Side-chain swaps in a minibinder against a Bacillaceae phosphatase-domain protein

Target, a phosphotyrosine protein phosphatase I domain-containing protein: MNVLFICTGNTCRSPMAEAILREKGKGRFHVKSAGVFAGNGAVMSSNATQALSERKIKENHQSQGVSDYLIEWADLILTMTENHKHALVGRWPDAVNKTYTLKEYVMDDEDLKKIEEIYELYTEIEMLKLQYMSKDHNSEDVKKEFEKEVRPLVEKRMKLENSVPSLDISDPFGGPLHLYQETRDEIEALIEKLVKKDDRTKE

Starting binder, 71 residues: MSIIDFFEENRDAVKKVQRRQAPDLFSEIVELLSEIQNTDDEEERRELQRRLRKYLRAFLRFIREVKEEER

Predicted structure:
Amino acid sequence: MNVLFICTGNTCRSPMAEAILREKGKGRFHVKSAGVFAGNGAVMSSNATQALSERKIKENHQSQGVSDYLIEWADLILTMTENHKHALVGRWPDAVNKTYTLKEYVMDDEDLKKIEEIYELYTEIEMLKLQYMSKDHNSEDVKKEFEKEVRPLVEKRMKLENSVPSLDISDPFGGPLHLYQETRDEIEALIEKLVKKDDRTKE
Amino acid sequence: MSIIDFFEENRDAVKKVQRRQAPDLFSEIVELLSEIQNTDDEEERRELQRRLRKYLRAFLRFIREVKEEER
Repeated sequence: MNVLFICTGNTCRSPMAEAILREKGKGRFHVKSAGVFAGNGAVMSSNATQALSERKIKENHQSQGVSDYLIEWADLILTMTENHKHALVGRWPDAVNKTYTLKEYVMDDEDLKKIEEIYELYTEIEMLKLQYMSKDHNSEDVKKEFEKEVRPLVEKRMKLENSVPSLDISDPFGGPLHLYQETRDEIEALIEKLVKKDDRTKE
Repeated sequence: MSIIDFFEENRDAVKKVQRRQAPDLFSEIVELLSEIQNTDDEEERRELQRRLRKYLRAFLRFIREVKEEER
């Protein structure tokens, strides 16, 4: 399975995820990483390198930007944040079916049901917008009717969003070593779930 | 048939596509439709329509895939 990890600069979070999956994946994964705003050839940050060395993981890393080649190469694209997912899908809409945040990809069924409900509410709100675009959208009565219908959907969505853990992996960039260690620990736990989820592919 | 009518007639398939993936693509399509409706600049309209066609091509492919799975 070809797995592509995505972050901003490709010097911190996504290289750590790449190195950890390569180490723990026991040869079942071909792993790469890239950044949505990355130059080519930068080395991994020294604190990320140190955090990995504490796990006896060494990685020769050179940063790279996301490219058509990488998108086509990947069977699965895993982003560190929802904003990374937004940026990637906006440039490569055909990749949407294989692009997830790392957290959402390995999420438990209970939290996944909440995420799916949130996504359905977004869709219902967008469908309601489409319905009112076909009406006399300059009418104050039409505008008031739209606001009345959309309000309970927005309120339910916001309440549900507040009950779900963040899907973002915190950015340690510019911070002290212990933030990189915390980020490494979070990524490591998620990668362990990813490897367990993949056990079905041995079938 | 307008694209708006198409989405209404295929509401369940739209929901299934969005439930499987992030809602980002459909939201972008709806925003582009609103922007095209509200712009008077022909060059801006052409660029918005180009982006819309790109997103629609991908989204309609996913709609067809969902409908094929239901057979």

The site was mostly helical. The binder's first two helices lay along the target stretch from Glu116 to His137, which includes Tyr119, Thr123, Met127, Leu130 and Met133. A second target patch, from Lys85 to Asn97, met the binder's third helix and the turn between its first two. All structures and outcomes here reflect a prediction model's reading of the interface, and none was measured in a laboratory. Each mutant was compared with the template, the best design up to that point.

1. R11M+Y55D lowered predicted affinity. Binder Met11 kept the arginine's contact with target Met127 and added Thr123, but Asp55 lost the tyrosine's packing on target Gly90 and Pro93 and its hydrogen bond to the Gly90 backbone. That loss may have contributed, although the swaps were not separated. The starting design remained the template.

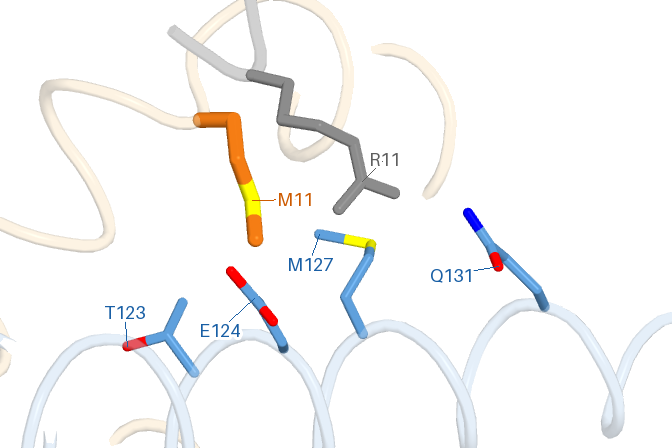
R11M near target Thr123, Glu124, Met127 and Gln131, with the old side chain gray, the new one orange and target residues blue. Dashes in these pictures mark polar contacts in a single prediction; some don't hold up in repeat predictions, and the text doesn't count them.

2. F7L+D24I raised predicted affinity and became the template. Binder Leu7 held target Leu130 but gave up the phenylalanine's contact with Met127. Ile24 packed on target Lys85 as well as His86, which the aspartate had already touched. A branched hydrocarbon plausibly suited the nonpolar parts of those side chains, but neither swap could be credited alone.

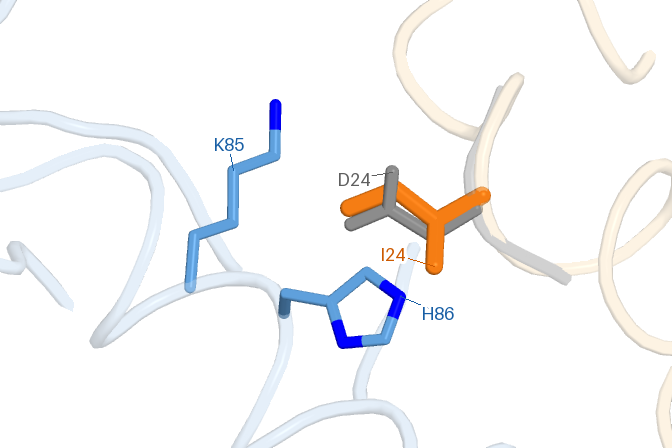
D24I beside target Lys85 and His86.

3. F62R left predicted affinity essentially unchanged, and the template stayed. Binder Phe62 had rested on target Asp94, Val96 and Asn97, whereas the arginine only grazed Asn97. The ring's packing therefore appeared dispensable in this setting.

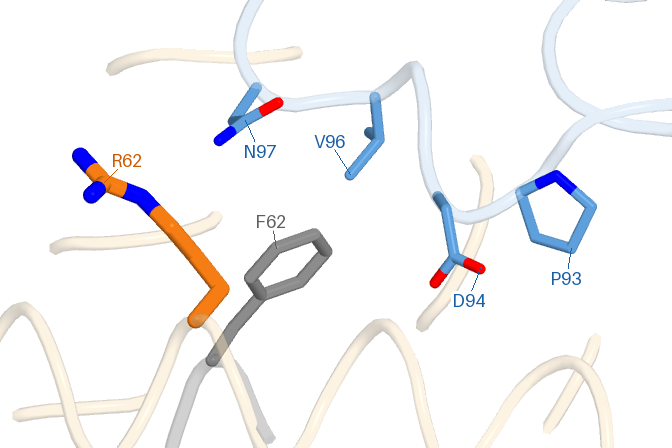
F62R with target Pro93, Asp94, Val96 and Asn97.

4. P23D was expected to reduce affinity sharply and was dropped. Binder Pro23, at the start of the second helix, had packed on target Tyr119 and Tyr122. The aspartate only brushed Tyr119 and Thr123, and binder Arg19 lost its packing on target Glu116. A carboxylate was probably a poor substitute for a rigid, nonpolar ring on this aromatic surface, which also has acidic neighbors.

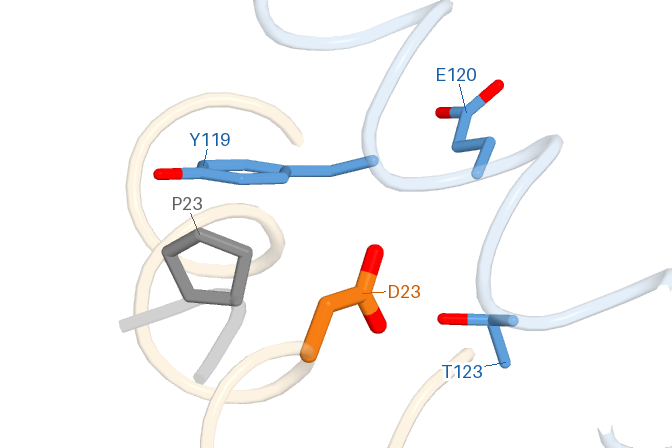
P23D near target Tyr119, Glu120 and Thr123, with the old binder laid onto the new pose.

5. Q21H+K54H had a positive predicted effect and was adopted as the template. Binder His21 retained the glutamine's packing on target Val96 and Asn97, but not its Tyr100 contact or a backbone hydrogen bond to Lys85. His54, like the lysine, packed on target Pro93, while its hydrogen bond went to the backbone of Gly90 instead of Arg91. Compact rings may have fitted this patch better, though the contacts did not explain the gain.

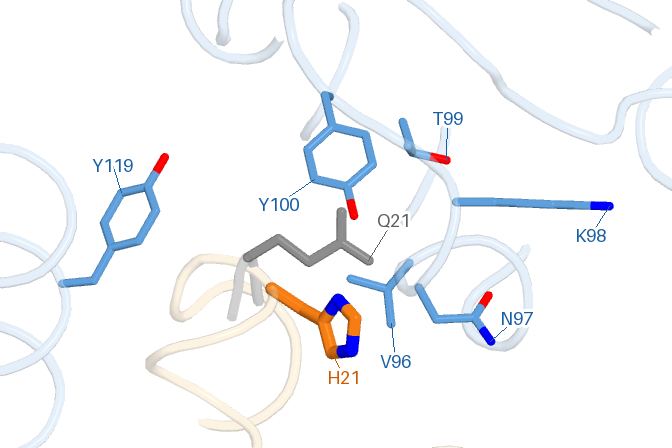
Q21H among target Val96, Asn97, Lys98, Thr99, Tyr100 and Tyr119.

6. K15R made no appreciable difference to predicted affinity and was not kept. Binder Lys15 had scarcely reached target Thr123, while the arginine formed a salt bridge with Glu124. Charge pairs exposed to water often contribute little, which may have been the case here.

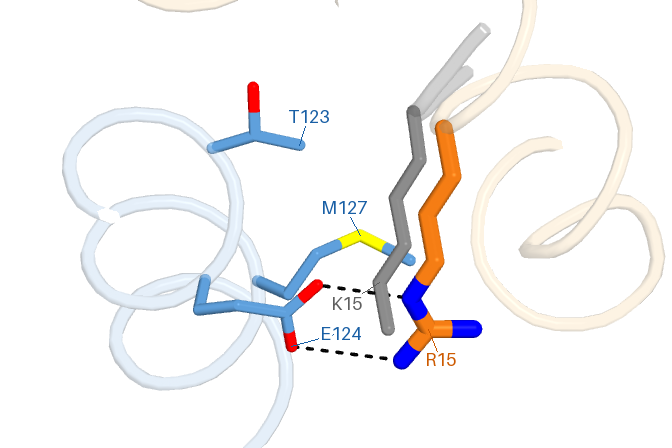
K15R facing target Thr123, Glu124 and Met127.

7. V14A decreased predicted affinity greatly, leaving the template in place. Binder Val14 had only skimmed target Thr123 and Met127, and the alanine skimmed Met127 alone. Elsewhere, binder Leu25 lost target Val89, and His54 lost its bond to target Gly90. The small local change did not account for the drop; the valine may have supported the packing of the binder's own helices.

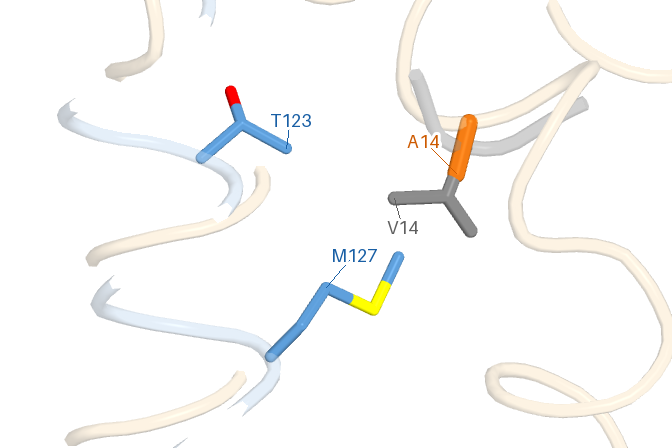
V14A near target Thr123 and Met127.

8. F26L+L33V gave lower predicted affinity and was set aside. Binder Phe26 had spanned target Thr123, Glu126, Met127 and Leu130, and the smaller leucine no longer reached Leu130. Val33 packed on target Met133, which Leu33 had touched only lightly. Thinner coverage of the hydrophobic surface was a plausible cause, but it was not isolated.

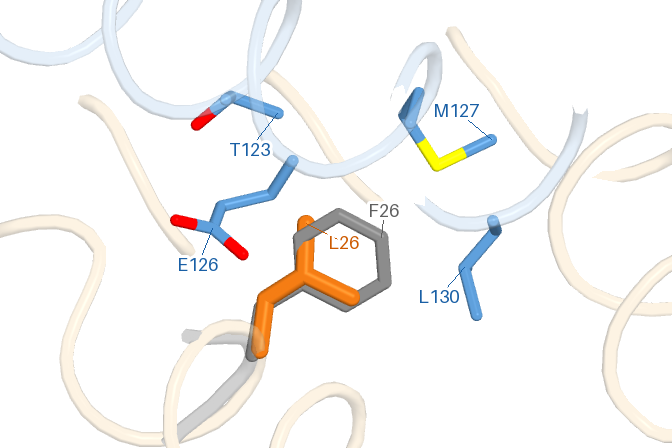
F26L against target Thr123, Glu126, Met127 and Leu130.

9. I4T+L33K had a strongly negative predicted effect, so the template was retained. Binder Ile4 had packed on target Leu130 and Met133, whereas the smaller, polar threonine merely grazed Leu130. Lys33 packed on target Leu130 but brought a charge to a nonpolar surface. Either swap could have weakened this hydrophobic end of the interface.

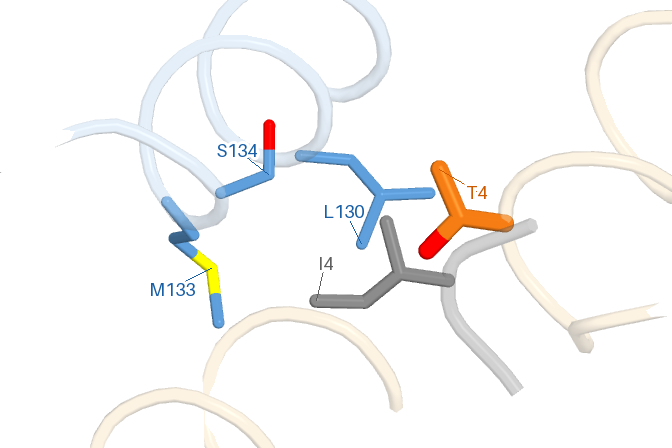
I4T near target Leu130, Met133 and Ser134.

10. S27I held predicted affinity about level and was not carried forward. Binder Ile27 kept the serine's contact with target Glu126 and extended to Tyr122. The added nonpolar contact evidently brought no net benefit.

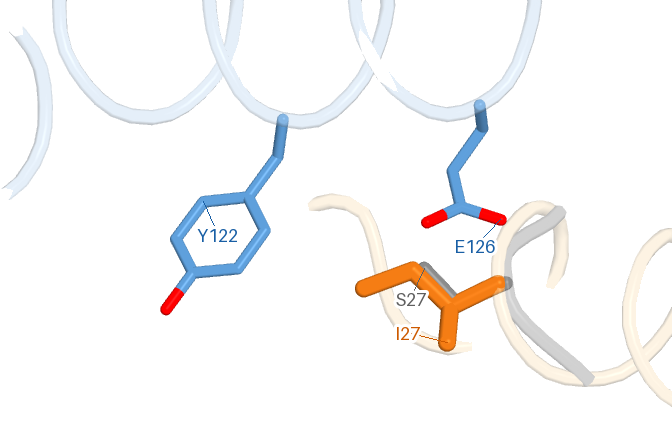
S27I beside target Tyr122 and Glu126.

11. E8K+Q18F was expected to reduce affinity, and the template stood. Binder Glu8 had hydrogen-bonded to the backbone of target Gln131, while the lysine made only glancing contacts nearby. Phe18 traded the glutamine's packing on target Thr123 for faint contact with Thr123 and Tyr119. Binder His21 and Leu25 also came off target Val96, perhaps because the bulky ring shifted the neighboring turn.

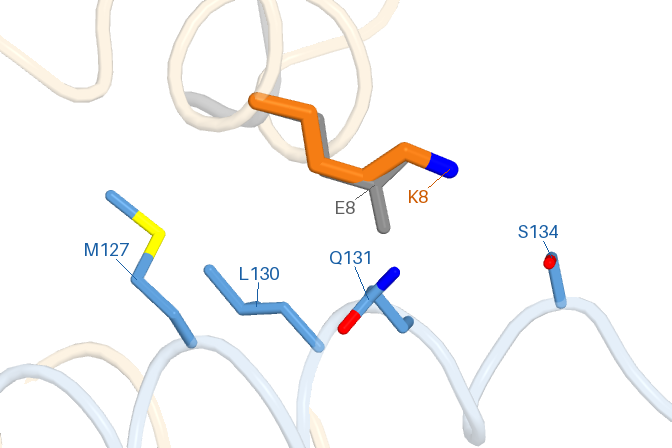
E8K near target Met127, Leu130, Gln131 and Ser134.

12. L33V+F62Y made predicted affinity much lower and was discarded. Binder Tyr62 kept the phenylalanine's packing on target Val96 and Asn97 and hydrogen-bonded to the Asp94 backbone. Val33 lacked even the leucine's light contacts, and binder Ser34 and Gln37 lost their interactions with target Met133. That end of the second helix seemed to loosen, but Val33 had packed on Met133 in mutant 8, so the valine alone was an uncertain explanation.

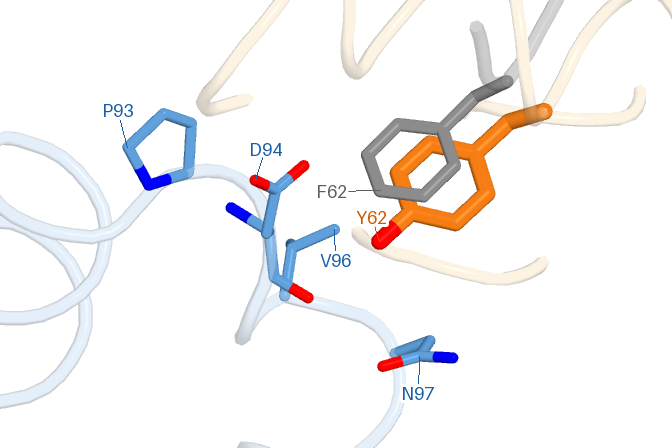
F62Y with target Pro93, Asp94, Val96 and Asn97.

13. I4F+R11F decreased predicted affinity and did not replace the template. Binder Phe4 touched target Leu130 and Met133, as the isoleucine had. Phe11 added target Thr123 and Glu124 to the arginine's Met127 contact, while binder His54 lost its bond to target Gly90. The local contacts did not explain the decline, though removing a positive charge near acidic Glu124 may have mattered.

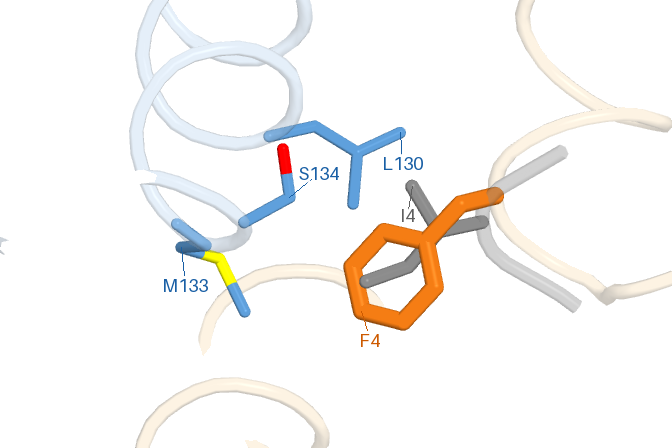
I4F near target Leu130, Met133 and Ser134.

14. A58I+R61K had a negative predicted effect and was not retained. Binder Ile58 met the same target residues as the alanine, Pro93 and Asp94, but Lys61 failed to maintain the arginine's salt bridge to Asp94. Binder Phe62 also lost target Asp94. Crowding by the isoleucine, the missing charge pair, or both could have been responsible.

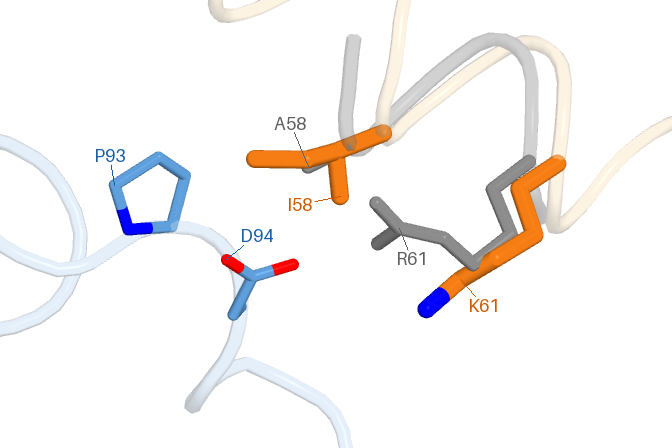
A58I+R61K opposite target Pro93 and Asp94.

15. Q18N increased predicted affinity and became the template. Binder Gln18 had simply packed on target Thr123, whereas the asparagine hydrogen-bonded to it. Shortening the side chain by a methylene probably placed the amide at a better distance from the threonine.

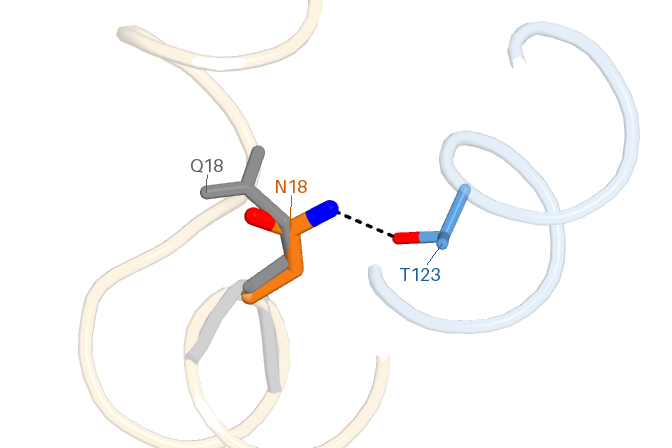
Q18N beside target Thr123.

16. Y55K produced no clear change in predicted affinity, and the template was kept. Binder Lys55 replaced the tyrosine's packing on target Gly90 and Pro93 with a hydrogen bond to the Gly90 backbone. The ring thus seemed replaceable, perhaps because lysine, unlike the short aspartate of mutant 1, could still reach the target.

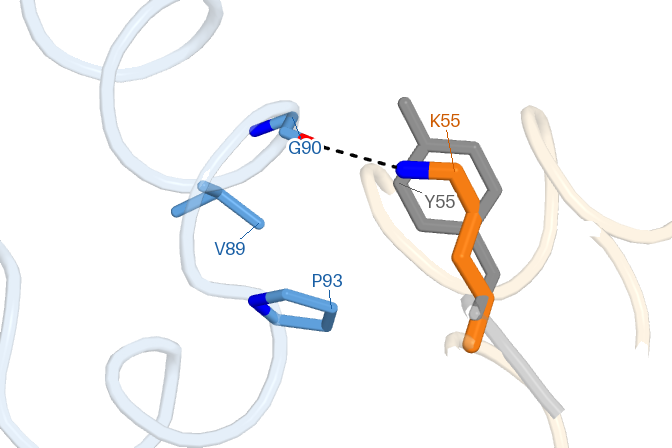
Y55K near target Val89, Gly90 and Pro93.

The best design was mutant 15, carrying F7L+Q18N+Q21H+D24I+K54H. Its predicted affinity was far higher than that of the starting binder, and its interface was modelled with confidence.

Final binder: MSIIDFLEENRDAVKKVNRRHAPILFSEIVELLSEIQNTDDEEERRELQRRLRHYLRAFLRFIREVKEEER

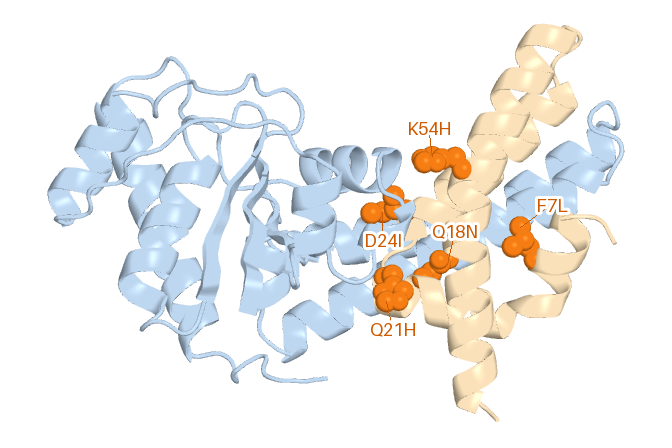
The whole final complex, with the target pale blue, the binder pale orange and side chains that differ from the start as orange spheres.

For this target, the predictions favored nonpolar coverage of Met127, Leu130 and Met133, supplied by binder Ile4, Leu7, Phe26 and Val30. The clearest evidence, from single swaps, supported binder Pro23 against target Tyr119 and Tyr122, a short amide at binder position 18 to bond with target Thr123, and valine over alanine at binder position 14. On the second patch, paired swaps supported binder Ile24 against target Lys85, His86 and Val89, His21 against Val96 and Asn97, and His54 against Pro93. Binder Ala58 and Arg61 appeared worth keeping opposite target Asp94. The hydrogen bond from binder His54 to target Gly90 vanished in many mutants with lower predicted affinity, but the final design lacked it too, so it did not seem essential.

Binder positions 15, 27, 55 and 62 each tolerated a lone swap without predicted gain. The predictions argued most directly against aspartate at binder position 23 and a smaller residue at 14. With less certainty, they also disfavored a polar residue at 4, replacement of Phe26 or Leu33, and aromatic bulk at 11 or 18.